The target is an acyl carrier protein from the Bacteroidota/Chlorobiota group.

Target sequence: MKEKIIGIMAEVFEMPINEFPTEITQGNIENWDSLKHLNLIVELEDAFDKSFEPEEIGEMTSMDKIIEMIEK

Starting antibody Fv, numbered sequentially along each chain: VH: QVQLQQSGPRLVRPSQTLSLTCAISGDSIDTFGVGWSWIRQSPSRGLEWLGRTIYADRWHNDYAVSVKSRITVNPDTSRNQFTLQLNSVTPEDTALYYCARSSRLEIRGAFDYWGQGTLVTVSS VL: QSALTQPASVSGSPGQSITISCTGTSSGGVKLRRVSWYQQHPDKAPKVLLYDNSKRPSGVSSRFSGSKSGNTASLTISGLQAEDQADYHCSSRANPTTWVFGGGTKLTVL

Modelled complex:
């Protein structure tokens, strides 16, 4: 799961996978602005056949939270 | 209740700029993650999404490849409206133009509110 | 030419069910993303019927249902009524920030 999410992030954020930090959070990735976040959510919903609520979207700002919301 | 009211000229000469305005009531144009789009309809091409403006901590614009070189969509927060400018028009730009709202956080990005439509004819 | 393929017309009798298809046009294998459906009566703006392939906004009759399988989405109208006579459009994102529409389907209720 984590590898699939990182692949999606690399495409949306337009950055190479090898440039990702060890702790993947919005604060640690400069390219992860508010619009990229909305685009990431669209791609994650499509890739995992999910529908996230507004509250969940606002919390999905780290790898751990993203995995948590996908596995709910 | 959200309402979109369109205005602008209905006749434009070839090579000129088509300009339309969409006034919003019942919502704020700078609501986070809400897109404000222009969509046109013609018998030959059906519905065609042209572009949008969207606020997500700053303003962003997205445009269809087919019109990207000629289109501008501008928000106006003081009047709670947004505009379409389509440069260098030809008769192929003759269409019924709609403005429409989409929200990432509601109705999953579908176009849930539409303006009344403005038929724009491009001819000499 | 539309990026999504719909039949140009369909017809049905009152009380019957009809289905309208929407298929991704793929010259490079582009996957159909989640689909929205719009109803458009003559001289009116389109009105959203379904989003997320199958979800109904508040106020839309349960006679309208939708599904998506592979590269094809379907709108089904059950218990067909005269007021269902309209044009029907499908839409999908081409990418996270842009949209495409089908060519539209004219439904005639006979």
């Amino acid at each position: 799961m984590k590898e699939k999410i990182i692949g999606i992030m690399a495409e949306v954020f337009e950055m190479p996978i090898n440039e990702f930090p060890t702790e993947i959070t919005q604060g640690n990735i400069e390219n992860w602005d508010s619009l990229k976040h909305l685009n990431l959510i669209v791609e994650l919903e499509d890739a995992f056949d999910k529908s996230f609520e507004p509250e969940e979207i606002g919390e999905m700002t780290s790898m751990d939270k993203i995995i948590e919301m996908i596995e709910k | 209740q959200v309402q979109l009211q369109q205005s602008g000229p209905r006749l434009v000469r070839p090579s000129q700029t088509l300009s339309l305005t969409c006034a919003i009531s019942g919502d704020s144009i700078d609501t986070f993650g809400v897109g404000w789009s222009w969509i046109r309809q013609s018998p030959s091409r059906g519905l065609e999404w042209l572009g949008r403006t969207i606020y997500a901590d700053r303003w962003h614009n997205d445009y269809a490849v087919s019109v990207k070189s000629r289109i501008t969509v501008n928000p106006d927060t003081s009047r709670n409206q947004f505009t379409l400018q389509l440069n260098s028009v030809t008769p192929e730009d003759t269409a019924l133009y709609y403005c429409a709202r989409s929200s990432r956080l509601e109705i999953r990005g579908a176009f849930d509110y539409w303006g009344q439509g403005t038929l724009v004819t491009v001819s000499s | 030419q539309s990026a999504l393929t719909q039949p140009a017309s369909v017809s049905g009798s009152p009380g019957q069910s009809i289905t309208i298809s929407c298929t991704g046009t793929s010259s490079g294998g582009v996957k159909l993303r989640r689909v929205s459906w719009y109803q458009q009566h003559p001289d009116k703006a389109p009105k959203v019927l379904l989003y997320d392939n199958s979800k109904r906004p508040s106020g839309v009759s349960s006679r309208f249902s939708g599904s998506k399988s592979g590269n094809t989405a379907s709108l089904t109208i059950s218990g067909l009524q005269a007021e269902d006579q309209a044009d029907y459009h499908c839409s999908s994102r081409a990418n996270p920030t842009t949209w495409v529409f089908g060519g539209g389907t004219k439904l005639t209720v006979l």

Nothing here is measured in a laboratory: structures are computed, and each effect reflects how a predictive model rates the interface.

Round 1 combines heavy I54V, heavy R108Y and light R93W, and predicted binding is greatly reduced. Originally, heavy I54 grazes target L35, light R93 rests on target V42, and heavy R108 in CDR-H3 forms a salt bridge with target E45. Tyrosine cannot keep that charge pairing, but the variant has no reliable modelled placement, so the cause is uncertain.

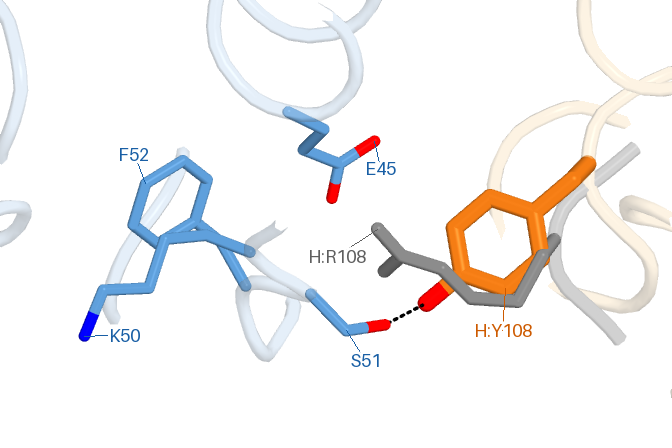
Heavy R108Y, with the old side chain in gray, the new one in orange and target E45, K50, S51 and F52 in blue. Dashes in these pictures mark polar contacts in a single prediction; the text follows the consensus of the predictions, so the two can differ.

Round 2 tries heavy D57T, H60L and R108Y, and predicted affinity is far lower. In the starting CDR-H2, heavy D57 hydrogen-bonds to target S34 and heavy H60 lies against target L35. Again the complex cannot be modelled with confidence. Heavy R108Y is the shared suspect, although neither round isolates it.

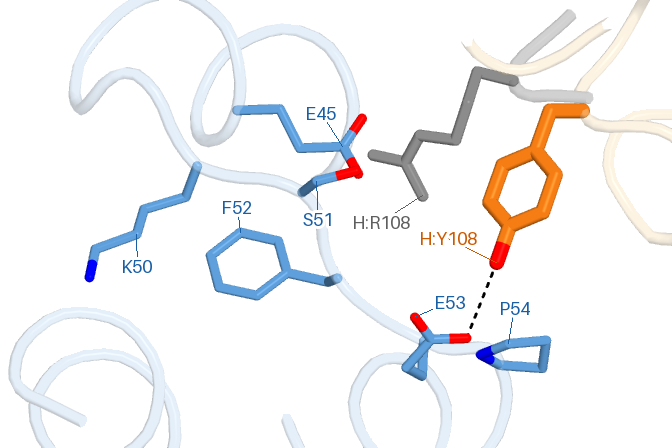
Heavy R108Y beside target E45 and K50 through P54.

In round 3, heavy A56Y is predicted to diminish binding sharply. This CDR-H2 alanine sits against target S34 and L35, where a large ring may be hard to accommodate. No dependable structure emerges to confirm this.

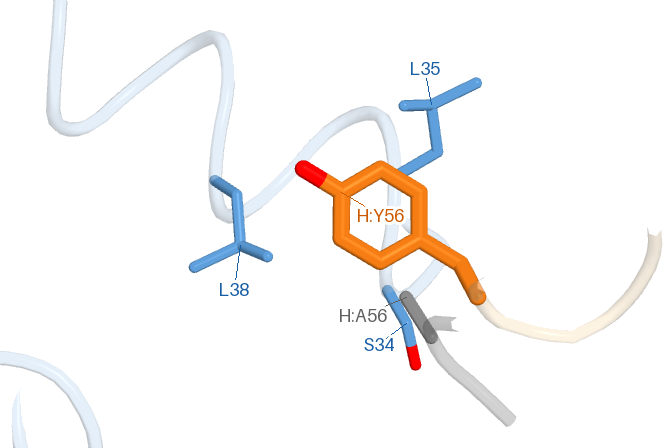
Heavy A56Y with target S34, L35 and L38.

Round 4 introduces heavy I29V, heavy R104M and light K31R, and predicted binding is greatly improved. Heavy position 104 in CDR-H3 leaves target V42 and E45 to lie against L38 and N39, plausibly because flexible, nonpolar methionine suits the leucine. Light R31 in CDR-L1 gains salt bridges with target E43 and D46, while heavy position 29 has no stable target contact before or after. The credit cannot be divided, and all three substitutions enter the working design.

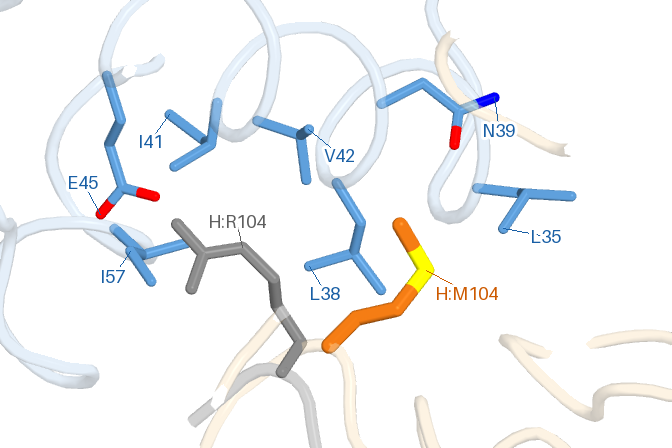
Heavy R104M among target L38, N39, V42 and E45.

With light K55R in round 5, predicted binding is essentially unchanged. Either basic side chain hydrogen-bonds to target S51 from CDR-L2, and the working design keeps lysine.

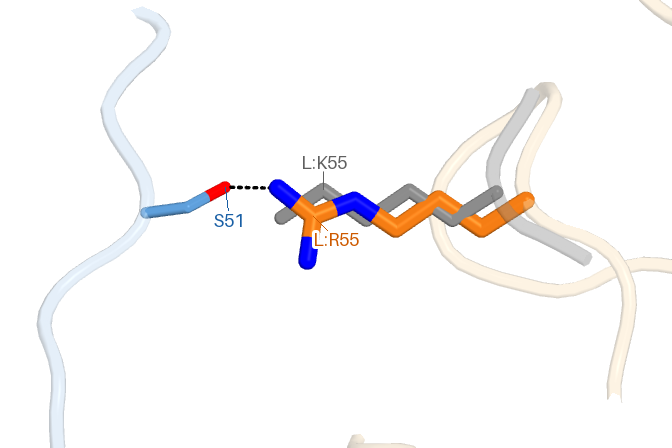
Light K55R next to target S51.

Round 6 combines heavy G35A, heavy M104H and light R34K, and predicted affinity is lower. Heavy H104 trades target L38 and N39 for contact with V42 and a hydrogen bond to E45. Light position 34 loses its salt bridge with target D49, and light R93 replaces light R31 opposite target E43 and D46. Heavy position 35 still makes no consistent contact. The set is discarded.

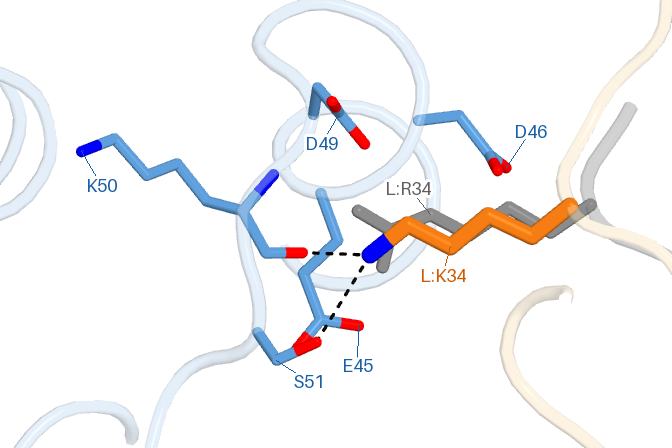
Light R34K with target E45, D46, D49, K50 and S51.

In round 7, light R34K alone is predicted to boost binding. This CDR-L1 lysine keeps the salt bridge with target D49 and the hydrogen bond to the K50 backbone, and adds a bond to S51. Its compact charged tip may fit this polar loop better. Heavy R108 also reaches target I57, although light R31 loses its salt bridges. The substitution is kept, and the previous round's loss probably involves one or both heavy substitutions.

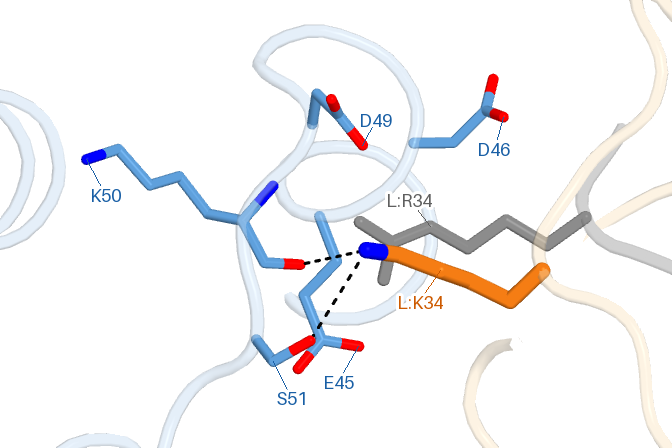
Light R34K near target E45, D46 and the D49 to S51 loop.

Round 8 makes heavy A56S, and predicted binding is strongly reduced. Serine still touches target L35 but no longer S34, and heavy R58 also loses contact with target L35. Together with the tyrosine result, this suggests that the position needs a side chain both small and nonpolar.

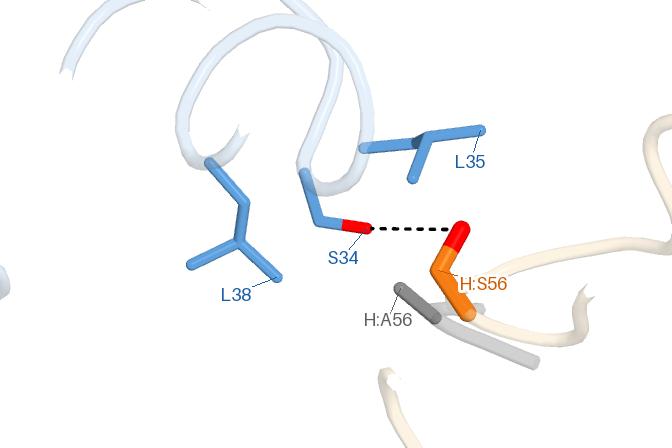
Heavy A56S with target S34, L35 and L38.

Heavy F32I, in round 9, gives a much lower predicted affinity. The CDR-H1 phenylalanine leans on target S34, whereas isoleucine finds no lasting contact, perhaps because it lacks the ring's reach and flat face. Heavy R108 also loses contact with target I57.

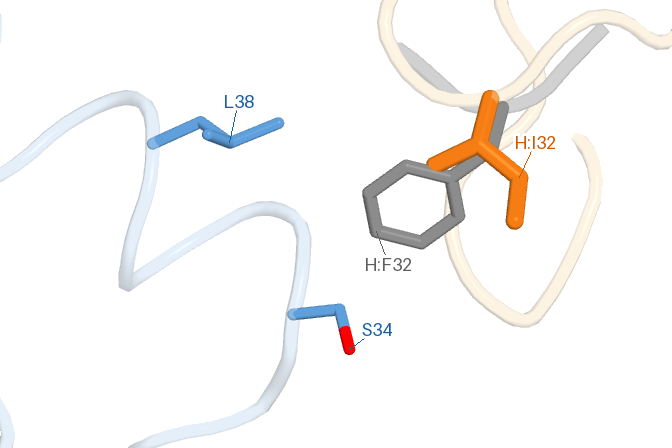
Heavy F32I beside target S34 and L38.

Round 10 brings together heavy A56F, heavy R58N and light P96H, which are predicted to diminish binding greatly. Heavy F56 extends to target L38, but heavy I54 and D57 lose their contacts, as though the ring displaces its neighbours. Heavy N58 gives up the salt bridge with target D33. Light H96 adds hydrogen bonds to target E43, but its own effect cannot be separated from the others.

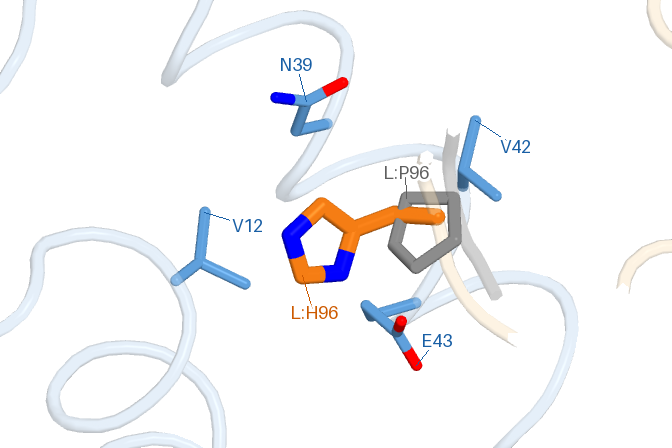
Light P96H with target V12, N39, V42 and E43.

After heavy H60Y in round 11, predicted binding is reduced. Tyrosine retains contact with target L35 and adds a hydrogen bond to D33, while heavy R58 withdraws from target L35 and K36. The larger ring may disturb CDR-H2, but the contacts do not clearly explain the loss.

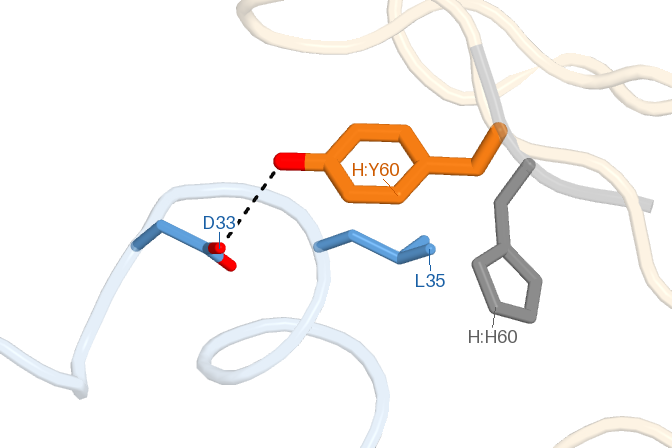
Heavy H60Y near target D33 and L35.

Round 12 tests light P96Y, and predicted affinity is higher. This CDR-L3 tyrosine keeps proline's contacts with target N39, V42 and E43, extends to V12 and adds a backbone hydrogen bond to E43. The ring probably helps by covering more of the helical surface. Heavy F32 also regains contact with target L38, and the substitution joins the working design.

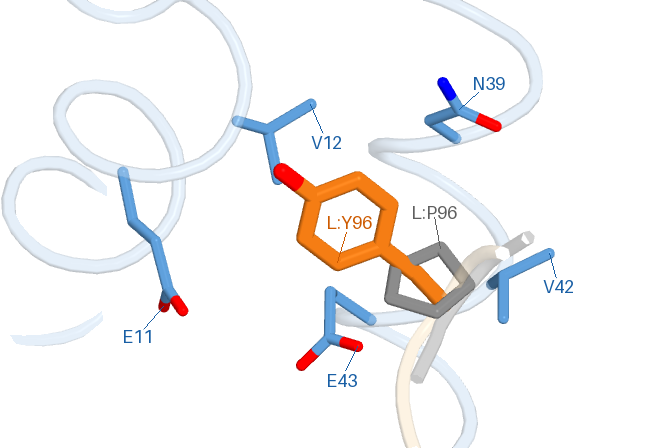
Light P96Y among target E11, V12, N39, V42 and E43.

In round 13, heavy R52K, I54V and L105V together are predicted to diminish binding. Heavy K52 loses a marginal contact with target N39, and heavy V54 only brushes target L35, although heavy V105 sits more firmly on target P54. Light Y96 loses its backbone hydrogen bond. Shorter side chains may loosen the fit, and none is kept.

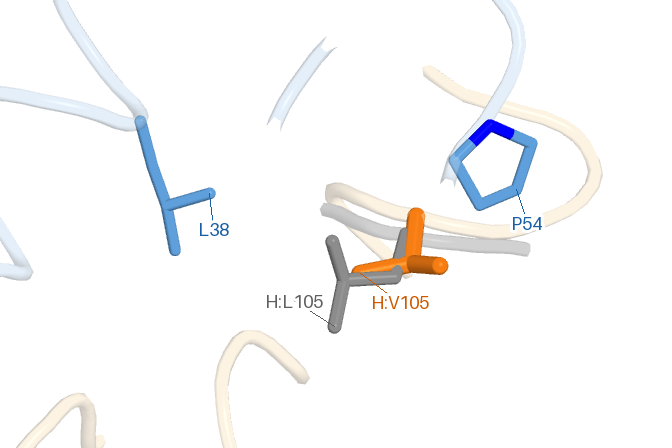
Heavy L105V with target L38 and P54.

Round 14 makes heavy R58S and leaves predicted binding about the same. Serine gives up the salt bridge with target D33 and contact with L35, but also removes a positive charge near target K36. These effects may cancel, and the working design retains arginine.

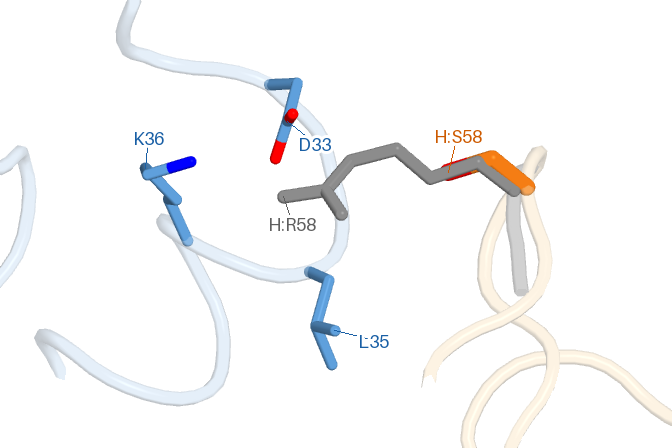
Heavy R58S beside target D33, L35 and K36.

Round 15 combines heavy F32R, light R33N and light Y96F, and predicted affinity is far lower. Heavy R32 loses the contacts with target S34 and L38. Light N33 replaces salt bridges to target E43 and D46 with a hydrogen bond to E43. Light F96 shifts toward target E11 and away from N39 and V42. Any of these could contribute, though removing the heavy F32 ring echoes round 9.

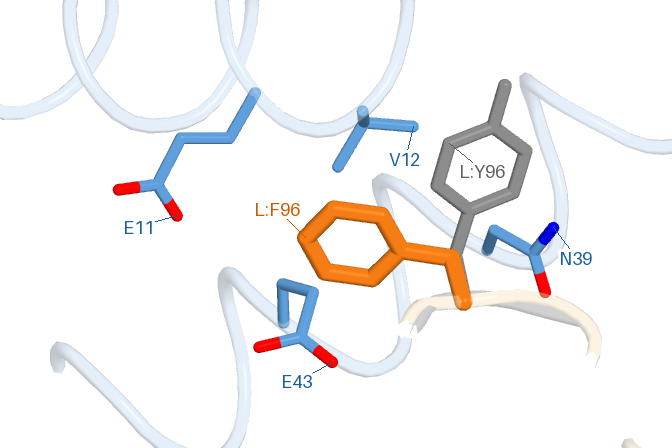
Light Y96F with target E11, V12, N39 and E43, the old binder overlaid on the new pose.

The best design is the working design from round 12, carrying heavy I29V and R104M with light K31R, R34K and P96Y. Its interface is modelled with confidence, and its predicted binding is greatly improved over the start.

Final sequence: VH: QVQLQQSGPRLVRPSQTLSLTCAISGDSVDTFGVGWSWIRQSPSRGLEWLGRTIYADRWHNDYAVSVKSRITVNPDTSRNQFTLQLNSVTPEDTALYYCARSSMLEIRGAFDYWGQGTLVTVSS VL: QSALTQPASVSGSPGQSITISCTGTSSGGVRLRKVSWYQQHPDKAPKVLLYDNSKRPSGVSSRFSGSKSGNTASLTISGLQAEDQADYHCSSRANYTTWVFGGGTKLTVL

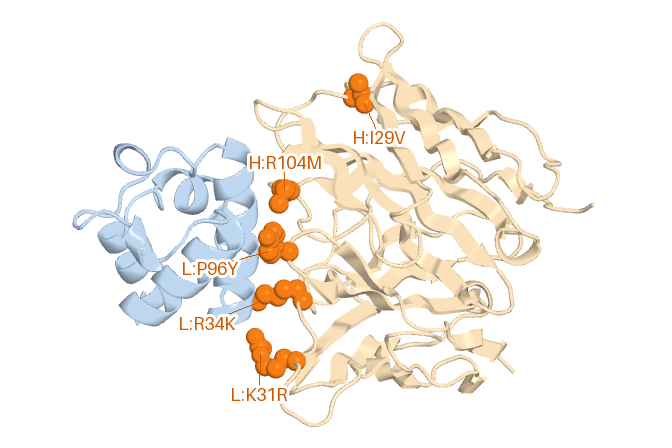
The final complex, with the target in pale blue, the binder in pale orange and side chains that differ from the start as orange spheres.

The predictions favor close, largely nonpolar packing around target S34, L35 and L38: an aromatic ring at heavy 32, alanine at heavy 56, and histidine rather than tyrosine at heavy 60. Heavy I54 and M104 also cover this patch, although their support comes only from combined substitutions. Tyrosine is favored at light 96, where it spans target V12 and the helix from N39 to E43.

Along the target's acidic surface, the favored design places positive side chains: heavy R108 at target E45, light R33 at target E43 and D46, and lysine in preference to arginine at light 34, facing target D49. Not every salt bridge appears essential, since heavy 58 tolerates serine. The predictions argue against enlarging heavy 56 or making it polar, against removing the ring at heavy 32 and, less certainly, against neutralizing heavy R108 or light R33.